# Side-chain swaps in an antibody against a plasmid stabilization protein

The target was a plasmid stabilization system protein from Planctomycetota.

Target sequence: MKIHIKKSARKELMKLPDNILIKTFKTILSLSDNPYPGGFDKVEGKDNQLRLWIDKNYRILYGINSNKDRLDIVAIRHKSEKIYK

Starting antibody Fv, with each chain numbered sequentially: VH: EVQLQESGPSLVKPSQTLSLTCSVTGDSITSQRRSWIRKFPGNKLEYMGYIDSSGGTKYHPSLKSRISITRDTSKNQHYLQLSSVTTEDTATYYCANNQGDYWGEGTLVTVSA VL: DIVLTQSPATLSVTPGDSVSLSCRASQSVLSFLHWYQQKSHESPRLLIKYADSLESGIPSRFSGSGSGTDFTLSINSVETEDFGMYFCQQAYYWPETFGGGTKLEIK

Here is the predicted structure of the unmutated complex.
């Protein structure tokens, strides 16, 4: 599956602690092979927006395009951060 | 603090429907995926299924014809229904959150005539 | 379905011993492997997520390692409170599956 990282998500990646950054890239690669791993969740009221915990404090927000050939990385957020805006 | 608590009957007759409630306090049930897991005599664990934050469900293939997981967001509860039970459904039933760091206390359900 | 094989089935030790518990998957689950402890009359307690990530509040004598098909939970200097059942869980393929458990008991 092709990987597309949104510009805002790239900025968030650059701010992550080193150990979380490594886990995030490993998670993105695993999602490109299987976008529905056992811990994934679908966001209420939003189609094709999914989330997965990277560790106990960080989650990745992602989506699959309509053709199901592209993985879109939307955000990487600490659990204390607001999800929207 | 987050708490999960199972409730329902401890004894169910064969062929009946097993109905359990998971009550959640300290967190919204729509904040993450909610799961039902059971533990058989002999320490075998089975992941029965889940309801995700959007209300979508997924079930273990062996239970697919008999299981229903639903929720009531106004009561902050989710529910397990398992139809046509047999003695092989005797187990301790747990609800858990998506991360697996919070589990209910578990409720033993015995299926007996 | 992914079969997780835990060994040994029972491990008898004296407090202060260091031990390793094995979990082997029938095919690769990458690092999507979690470890739980369950003591008598208690619910499962999450120890380790994603093979090696220690949960908050879990003593540092617990650690996890492995990836793919072979995983290990290690307990450095077992304490009396550590006796009970230990389960691994894979969370990469549906349905998610658990191992048969290892009973850690006092010698």
């Amino acid at each position: 599956m092709k990987i597309h990282i949104k510009k805002s998500a790239r900025k968030e990646l650059m701010k992550l602690p080193d150990n979380i950054l490594i886990k995030t890239f490993k998670t993105i690669l695993s999602l490109s092979d299987n976008p529905y791993p056992g811990g994934f969740d679908k966001v209420e009221g939003k189609d094709n927006q999914l989330r997965l915990w990277i560790d106990k404090n960080y989650r990745i927000l992602y989506g699959i395009n309509s053709n199901k050939d592209r993985l879109d990385i939307v955000a990487i957020r600490h659990k204390s951060e607001k999800i929207y805006k | 603090e987050v708490q999960l608590q199972e409730s329902g009957p401890s004894l169910v007759k064969p062929s009946q429907t097993l109905s359990l409630t998971c009550s959640v306090t300290g967190d919204s049930i729509t904040s993450q995926r909610r799961s039902w897991i059971r533990k058989f005599p002999g320490n075998k664990l089975e992941y029965m299924g889940y309801i995700d934050s959007s209300g979508g469900t997924k079930y273990h293939p062996s239970l697919k014809s008999r299981i229903s997981i639903t929720r009531d967001t106004s009561k902050n509860q989710h529910y397990l229904q398992l139809s046509s039970v047999t003695t092989e459904d005797t187990a301790t039933y747990y609800c858990a959150n998506n991360q697996g760091d919070y589990w209910g206390e578990g409720t033993l359900v015995t299926v007996s005539a | 379905d992914i079969v997780l094989t835990q060994s040994p089935a029972t491990l008898s030790v004296t407090p202060g011993d260091s031990v390793s518990l094995s979990c082997r998957a029938s095919q690769s689950v990458l690092s999507f492997l979690h470890w739980y402890q369950q003591k008598s009359h208690e619910s499962p307690r999450l120890l380790i997520k994603y093979a090696d990530s220690l949960e908050s509040g879990i003593p540092s004598r617990f650690s996890g390692s492995g990836s793919g098909t072979d995983f290990t939970l290690s307990i450095n200097s077992v304490e009396t409170e550590d006796f009970g059942m230990y389960f691994c869980q894979q969370a990469y393929y549906w349905p998610e599956t658990f191992g048969g458990g290892t009973k850690l008991e006092i010698k």

Every structure and every effect on binding described here came from computation, not from an experiment.

## Heavy CDR3 and the surrounding loops

When the first candidate introduced heavy Q99->Y, the predicted complex with the target was tighter. The original glutamine, in CDR3, had rested against target W53 alone. Tyrosine kept that contact, extended it to target D55 and K56, and hydrogen-bonded to the K56 backbone. A broad ring with a polar tip seemed well suited to this mix of aromatic and polar surface.

Two backbone hydrogen bonds also appeared elsewhere, from heavy S31 to target R59 and from light Y92 to target G38. This candidate became the current lead.

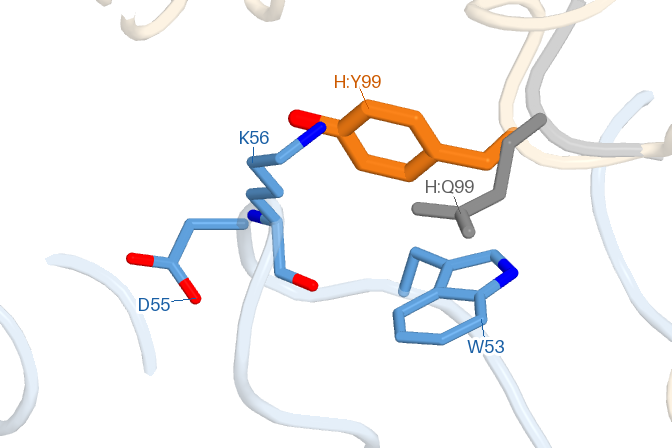
Heavy Q99->Y beside target W53, D55 and K56, with the old side chain in gray, the new one in orange and target residues in blue. These views use one predicted model apiece and draw its polar contacts as dashes; the text counts only contacts that most of the models share.

Computationally, the candidate carrying light S56->L and light Y93->G bound far less favorably than the current lead. The CDR2 serine had only grazed target K56, and the CDR3 tyrosine had only grazed target G38. Neither replacement held a lasting contact, while light Y92 gained a hydrogen bond to target D33. These modest changes did not explain so large a drop, and the pair was discarded.

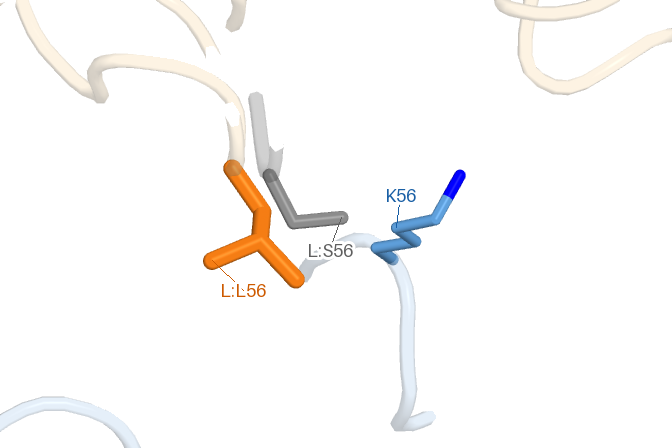
Light S56->L, shown with target K56.

With heavy Q32->N in CDR1, what the prediction showed was looser binding. Glutamine had brushed target D41, R51, W53 and R59, whereas asparagine, one methylene shorter, reached only D41 and R51. The backbone bonds from heavy S31 to target R59 and from light Y92 to target G38 also disappeared. The longer side chain may have helped settle its loop against the target, and it stayed.

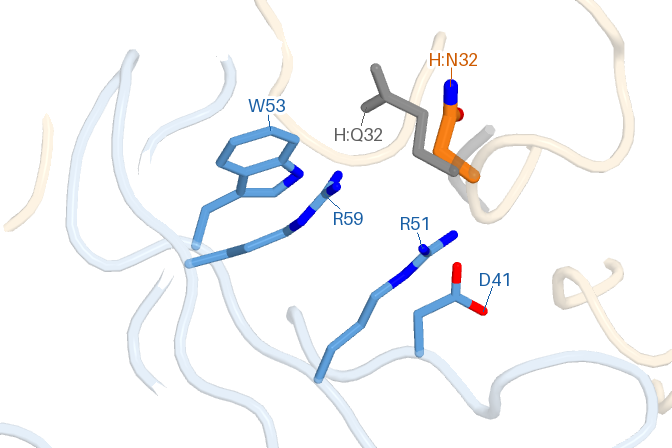
Heavy Q32->N among target D41, R51, W53 and R59.

Next came heavy Y99->F, and predicted affinity worsened. Phenylalanine still lay against target W53, D55 and K56, but without a hydroxyl it could not bond to the K56 backbone. The link from heavy S31 to target R59 went too. Because the two side chains differ only by that hydroxyl, the result suggested that tyrosine's polar tip contributed something beyond the packing of its ring. The current lead kept heavy Y99.

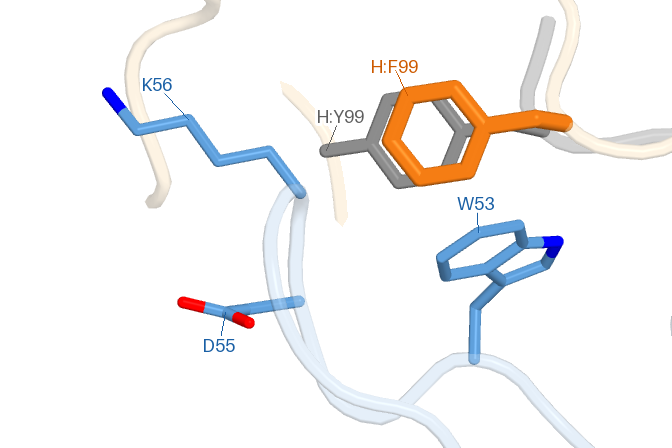
Heavy Y99->F beside target W53, D55 and K56.

## Heavy CDR2, CDR1 and CDR3

When heavy S53->D and heavy S54->D were introduced together, the modelled complex was far weaker. In the current lead, these CDR2 serines had held one target loop closely. Heavy S53 bonded to target D41 through both backbone and side chain, and also to target R51, while heavy S54 lay against target K42 and paired with its backbone.

The candidate could not be placed reliably on the target, so its contacts were unknown. Adding two negative charges near target D41 and E44 may have been too much, especially with the bonding hydroxyl of heavy S53 gone, but this pair could not separate the two swaps. Both serines remained.

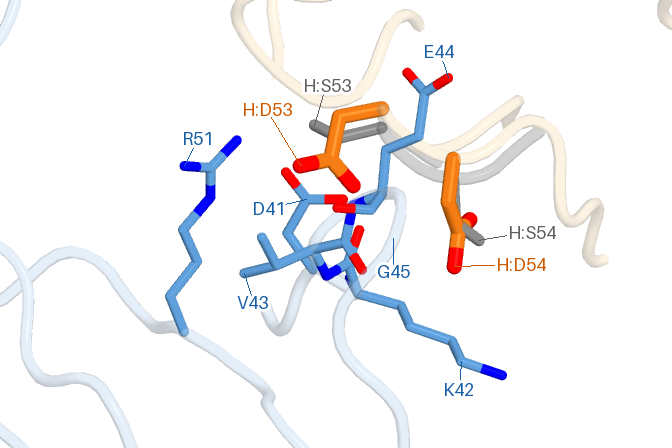
Heavy S53->D and S54->D, laid onto the earlier design's pose, with target D41, K42, V43, E44, G45 and R51.

The candidate combining heavy S31->T with heavy Y99->F was computed to bind much less favorably than the current lead. Threonine preserved the CDR1 backbone bond to target R51 but not the one to R59, and phenylalanine again lacked the bond to target K56. Light Y92 also lost its backbone pairing with target G38.

A new salt bridge from light E55 to target K56 and extra packing on target G38 and G39 did not compensate. Since the phenylalanine alone had cost less, the branched threonine probably added a penalty, at least in this combination. Neither swap was kept.

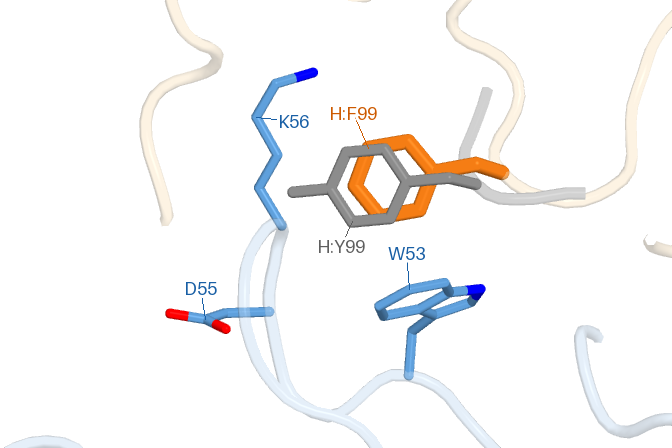
Heavy Y99->F, shown with target W53, D55 and K56.

## The CDR3 loops and the target's glycine pair

With light Y92->H and light Y93->D, predicted binding held about steady. Histidine retained the backbone bond and packing with target N34 and added a side-chain hydrogen bond to it, but gave up tyrosine's contacts with target P37 and G38. The aspartate made no lasting contact.

Elsewhere, light D52 formed a salt bridge with target K26, and packing increased on target G38 and G39 while thinning on target S30, K42 and L52. The gains and losses seemed to cancel, and the current lead stood.

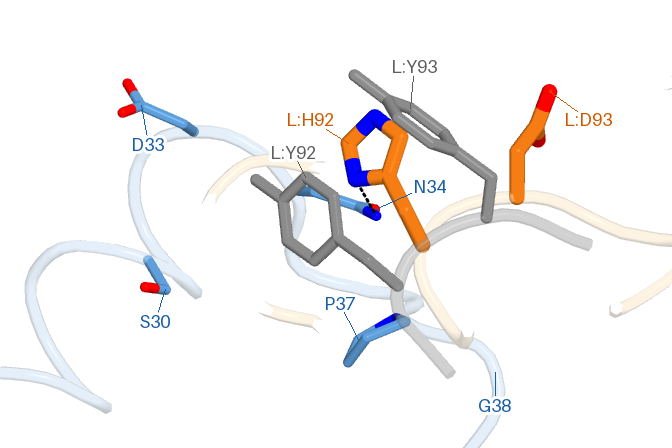
Light Y92->H and Y93->D with target S30, D33, N34, P37 and G38.

Heavy N98->L followed, and predicted affinity fell sharply. The CDR3 asparagine had hydrogen-bonded to the backbone of target G39, whereas leucine could only lean against that residue. Heavy S31 also lost its bond to target R59, and light F32 its packing on target S30. Glycine offers polar backbone groups but no side chain to nestle against, so leucine probably gained too little to repay the missing bond. Asparagine stayed.

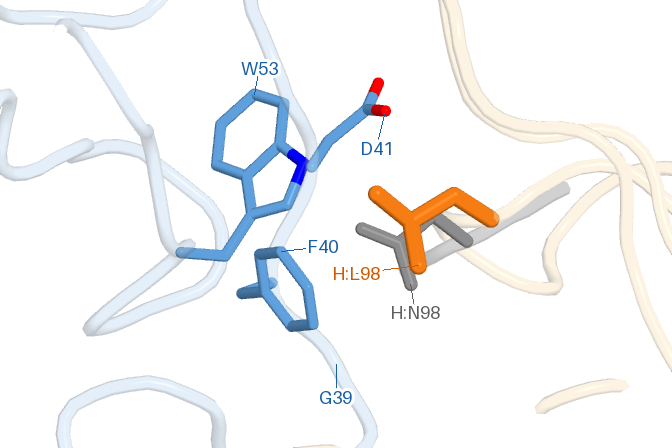
Heavy N98->L near target G39, F40, D41 and W53.

## The CDR2 loops and light CDR3

When heavy D52->Y was introduced, the predicted complex was tighter. This CDR2 aspartate had sat close to target D41, putting two negative charges side by side. Tyrosine removed that pairing and spread its ring along target F40, D41 and K42. Relief of repulsion and the new packing were both plausible contributors, though one swap could not show which mattered more. The candidate became the current lead, now carrying heavy Y52 and Y99.

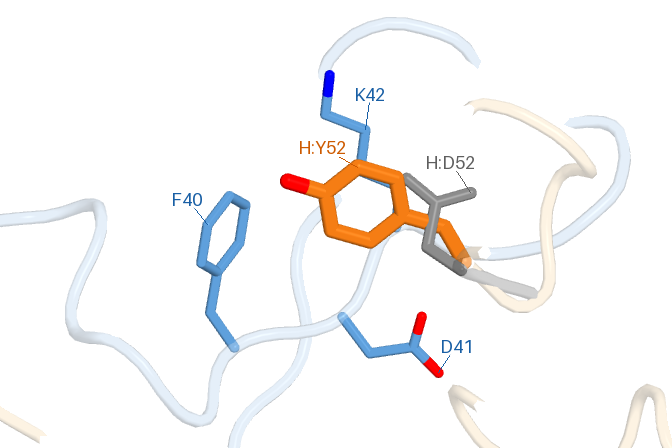
Heavy D52->Y beside target F40, D41 and K42.

Computationally, the candidate carrying light S56->P bound comparably to the current lead. In that lead's structure, the CDR2 serine had hydrogen-bonded to target K56, and proline instead rested against the same lysine. Lysine has both a charged tip and a hydrocarbon stem, which may explain why either kind of contact served. The swap was not carried forward.

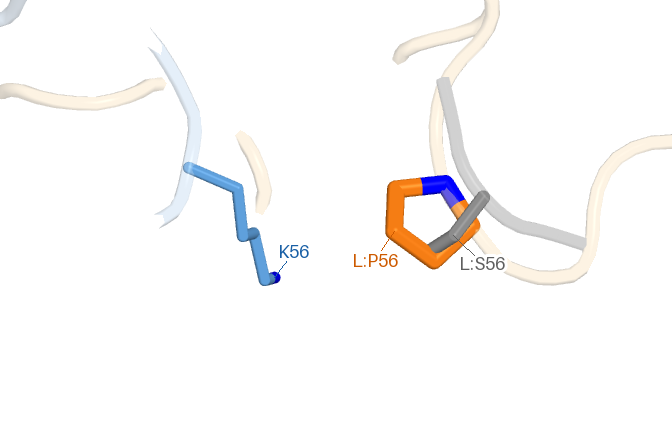
Light S56->P next to target K56.

Introducing light Y92->K gave looser binding in the prediction. The CDR3 tyrosine had covered target N34 and P37 while its backbone bonded to N34. Lysine traded all of that for a hydrogen bond to target S30. Histidine had kept hold of target N34 in the earlier, roughly neutral pair, so a flat ring may suit this spot better than a flexible chain. Tyrosine was retained.

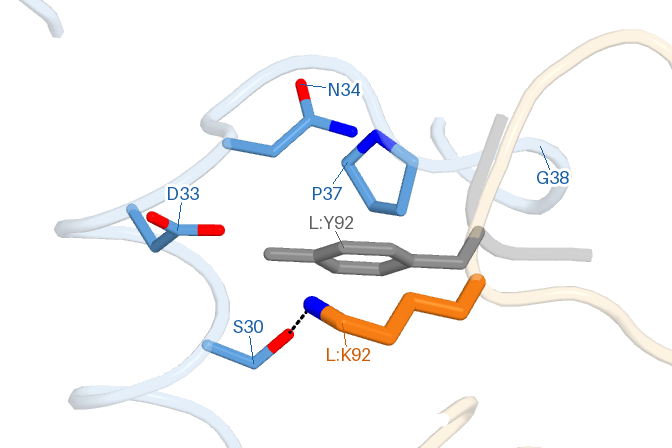
Light Y92->K with target S30, D33, N34, P37 and G38.

Then came heavy S53->W, and predicted affinity worsened greatly. No dependable bound arrangement emerged, so the explanation rested on what serine had been doing. Its small hydroxyl had bonded to both target D41 and R51. Tryptophan probably could neither reproduce those bonds nor fit where the two chains approached so closely. The current lead was unchanged.

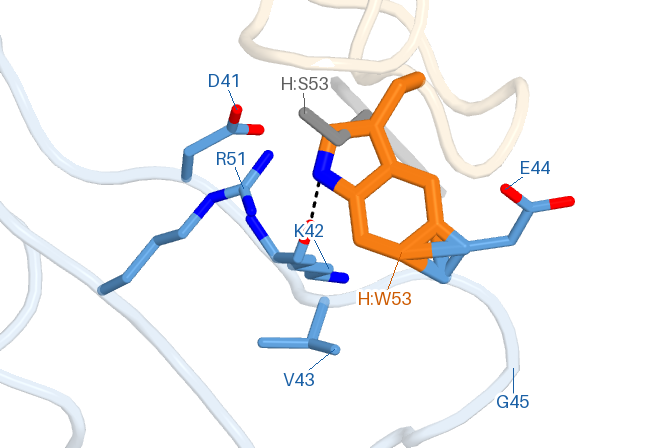
Heavy S53->W with target D41, K42, V43, E44, G45 and R51.

## The light chain's aromatic residues and heavy CDR2

When light F32->A and light Y50->L were introduced together, the computed complex was far weaker. The CDR1 phenylalanine had sat against target S30, P37 and L52, and the CDR2 tyrosine had hydrogen-bonded to the backbone of target W53. The candidate's position on the target was too uncertain to read new contacts. Losing both rings likely removed much of the light chain's binding surface, though neither swap could be blamed alone. Both were dropped.

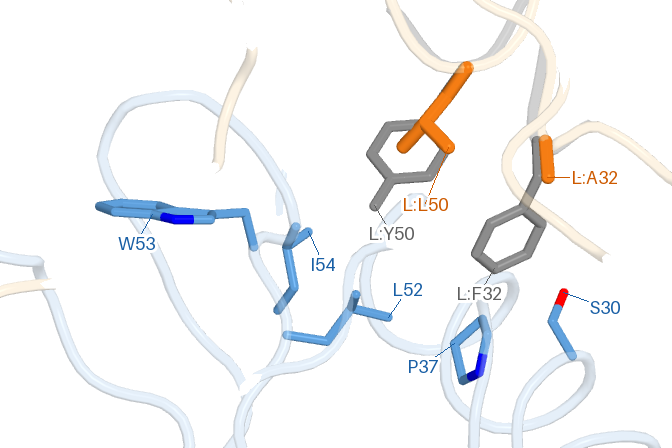
Light F32->A and Y50->L, laid onto the earlier design's pose, with target S30, P37, L52, W53 and I54.

The candidate carrying heavy S54->D and light F32->Y was computed to bind more favorably than the current lead. Light Y32 kept phenylalanine's packing on target S30, P37 and L52 and added a hydrogen bond to S30. Heavy D54 preserved serine's backbone pairing and packing with target K42 and also reached target E44.

The added hydroxyl could have helped, as could an acid near the lysine, but their shares were unknown. Aspartate's acceptance at heavy 54 also hinted that heavy S53->D had been the trouble in the earlier double-aspartate candidate. Both swaps joined the current lead.

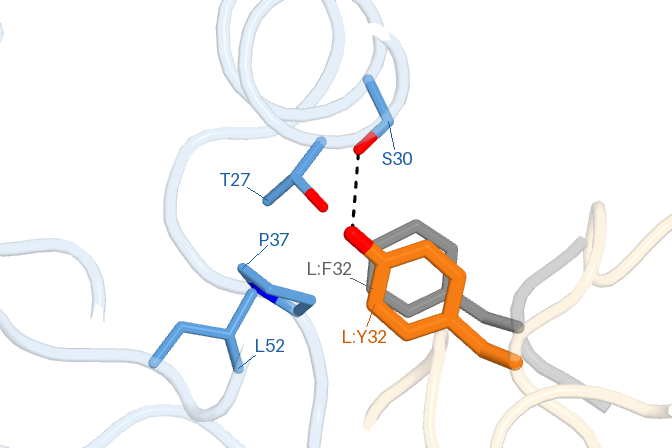
Light F32->Y beside target T27, S30, P37 and L52.

With light Y32->I and light E96->D, the prediction showed much looser binding. Isoleucine only skimmed target S30, losing both the hydrogen bond and the ring's packing on target S30, P37 and L52. In light CDR3, aspartate lay against target G38 just as glutamate had. The contacts pointed toward the missing ring, although a cost from the shorter acid could not be excluded. The pair was set aside.

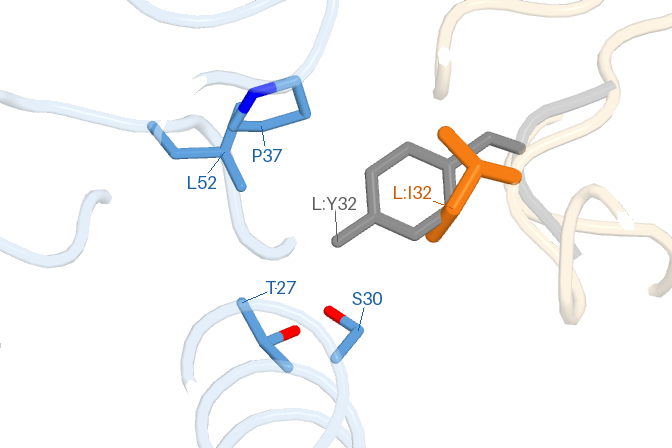
Light Y32->I beside target T27, S30, P37 and L52.

Light Y93->F was tried next, and predicted affinity was essentially maintained. Both rings made only glancing contact with target G38, so this CDR3 hydroxyl, unlike that of heavy Y99, appeared to have no partner worth preserving. The current lead kept its tyrosine.

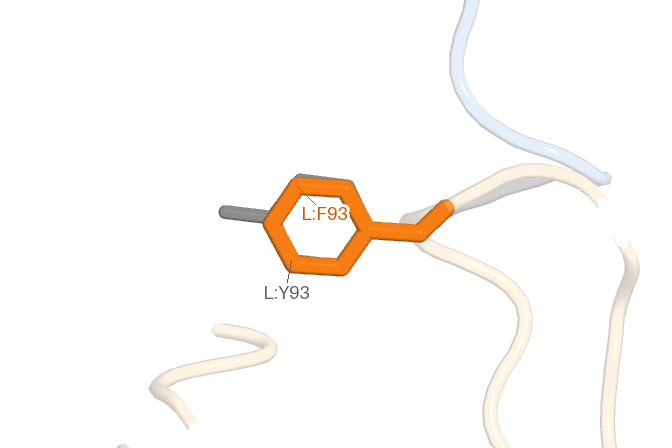
Light Y93->F, with no target residue close enough to be drawn.

When heavy S53->T was introduced, the modelled complex was about as tight as before. Threonine reproduced serine's hydrogen bonds to target D41 and R51, along with the backbone pairing that the current lead made with target K42. Set beside the aspartate and tryptophan candidates, this suggested that the position favored a small hydroxyl-bearing residue and had room for an extra methyl. Serine stayed.

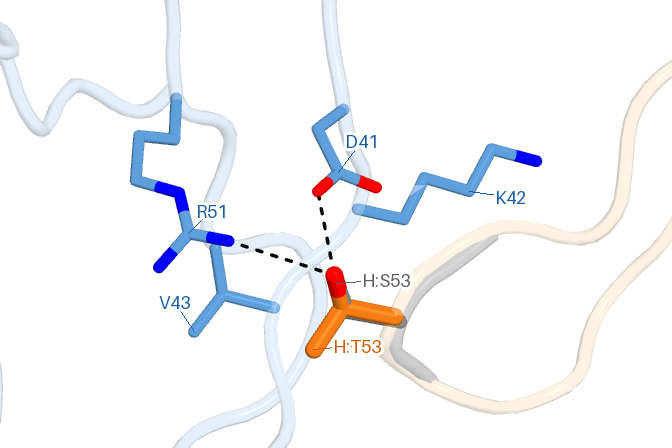
Heavy S53->T among target D41, K42, V43 and R51.

## The whole interface

The best design overall carried heavy D52->Y, heavy S54->D, heavy Q99->Y and light F32->Y, and it was predicted to bind far better than the starting antibody, with a confidently modelled interface.

Its sequence: VH: EVQLQESGPSLVKPSQTLSLTCSVTGDSITSQRRSWIRKFPGNKLEYMGYIYSDGGTKYHPSLKSRISITRDTSKNQHYLQLSSVTTEDTATYYCANNYGDYWGEGTLVTVSA VL: DIVLTQSPATLSVTPGDSVSLSCRASQSVLSYLHWYQQKSHESPRLLIKYADSLESGIPSRFSGSGSGTDFTLSINSVETEDFGMYFCQQAYYWPETFGGGTKLEIK

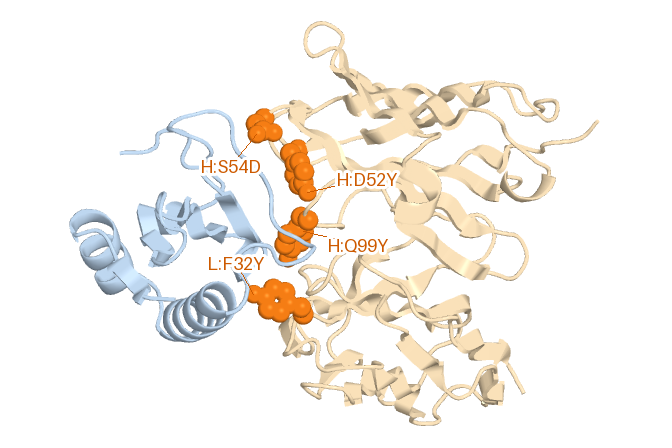
The whole final complex, with the target in pale blue, the antibody in pale orange and side chains that differ from the start as orange spheres.

Along the target loop from G38 to K42, the predictions favored close hydrogen bonding, much of it to backbone. That meant asparagine at heavy 98, serine or threonine at heavy 53, and tyrosine rather than an acid at heavy 52. Heavy 54 accepted aspartate. Heavy R33 and light A91 also bonded to this loop but were never varied.

Around that loop, the predictions favored aromatic rings: tyrosine at heavy 99 against target W53 to K56, a ring at light 32 over target S30, P37 and L52, and another at light 92 beside target N34. Light Y32 and Y50 both made hydrogen bonds, though each was tested only in paired swaps.

The predictions argued against acids next to target D41, bulk at heavy 53, leucine in place of the bonding amide at heavy 98, shortening heavy Q32, and stripping rings from the light chain's contact surface. Above all, they favored side chains that kept existing backbone bonds intact while adding packing or a hydroxyl with a partner in reach.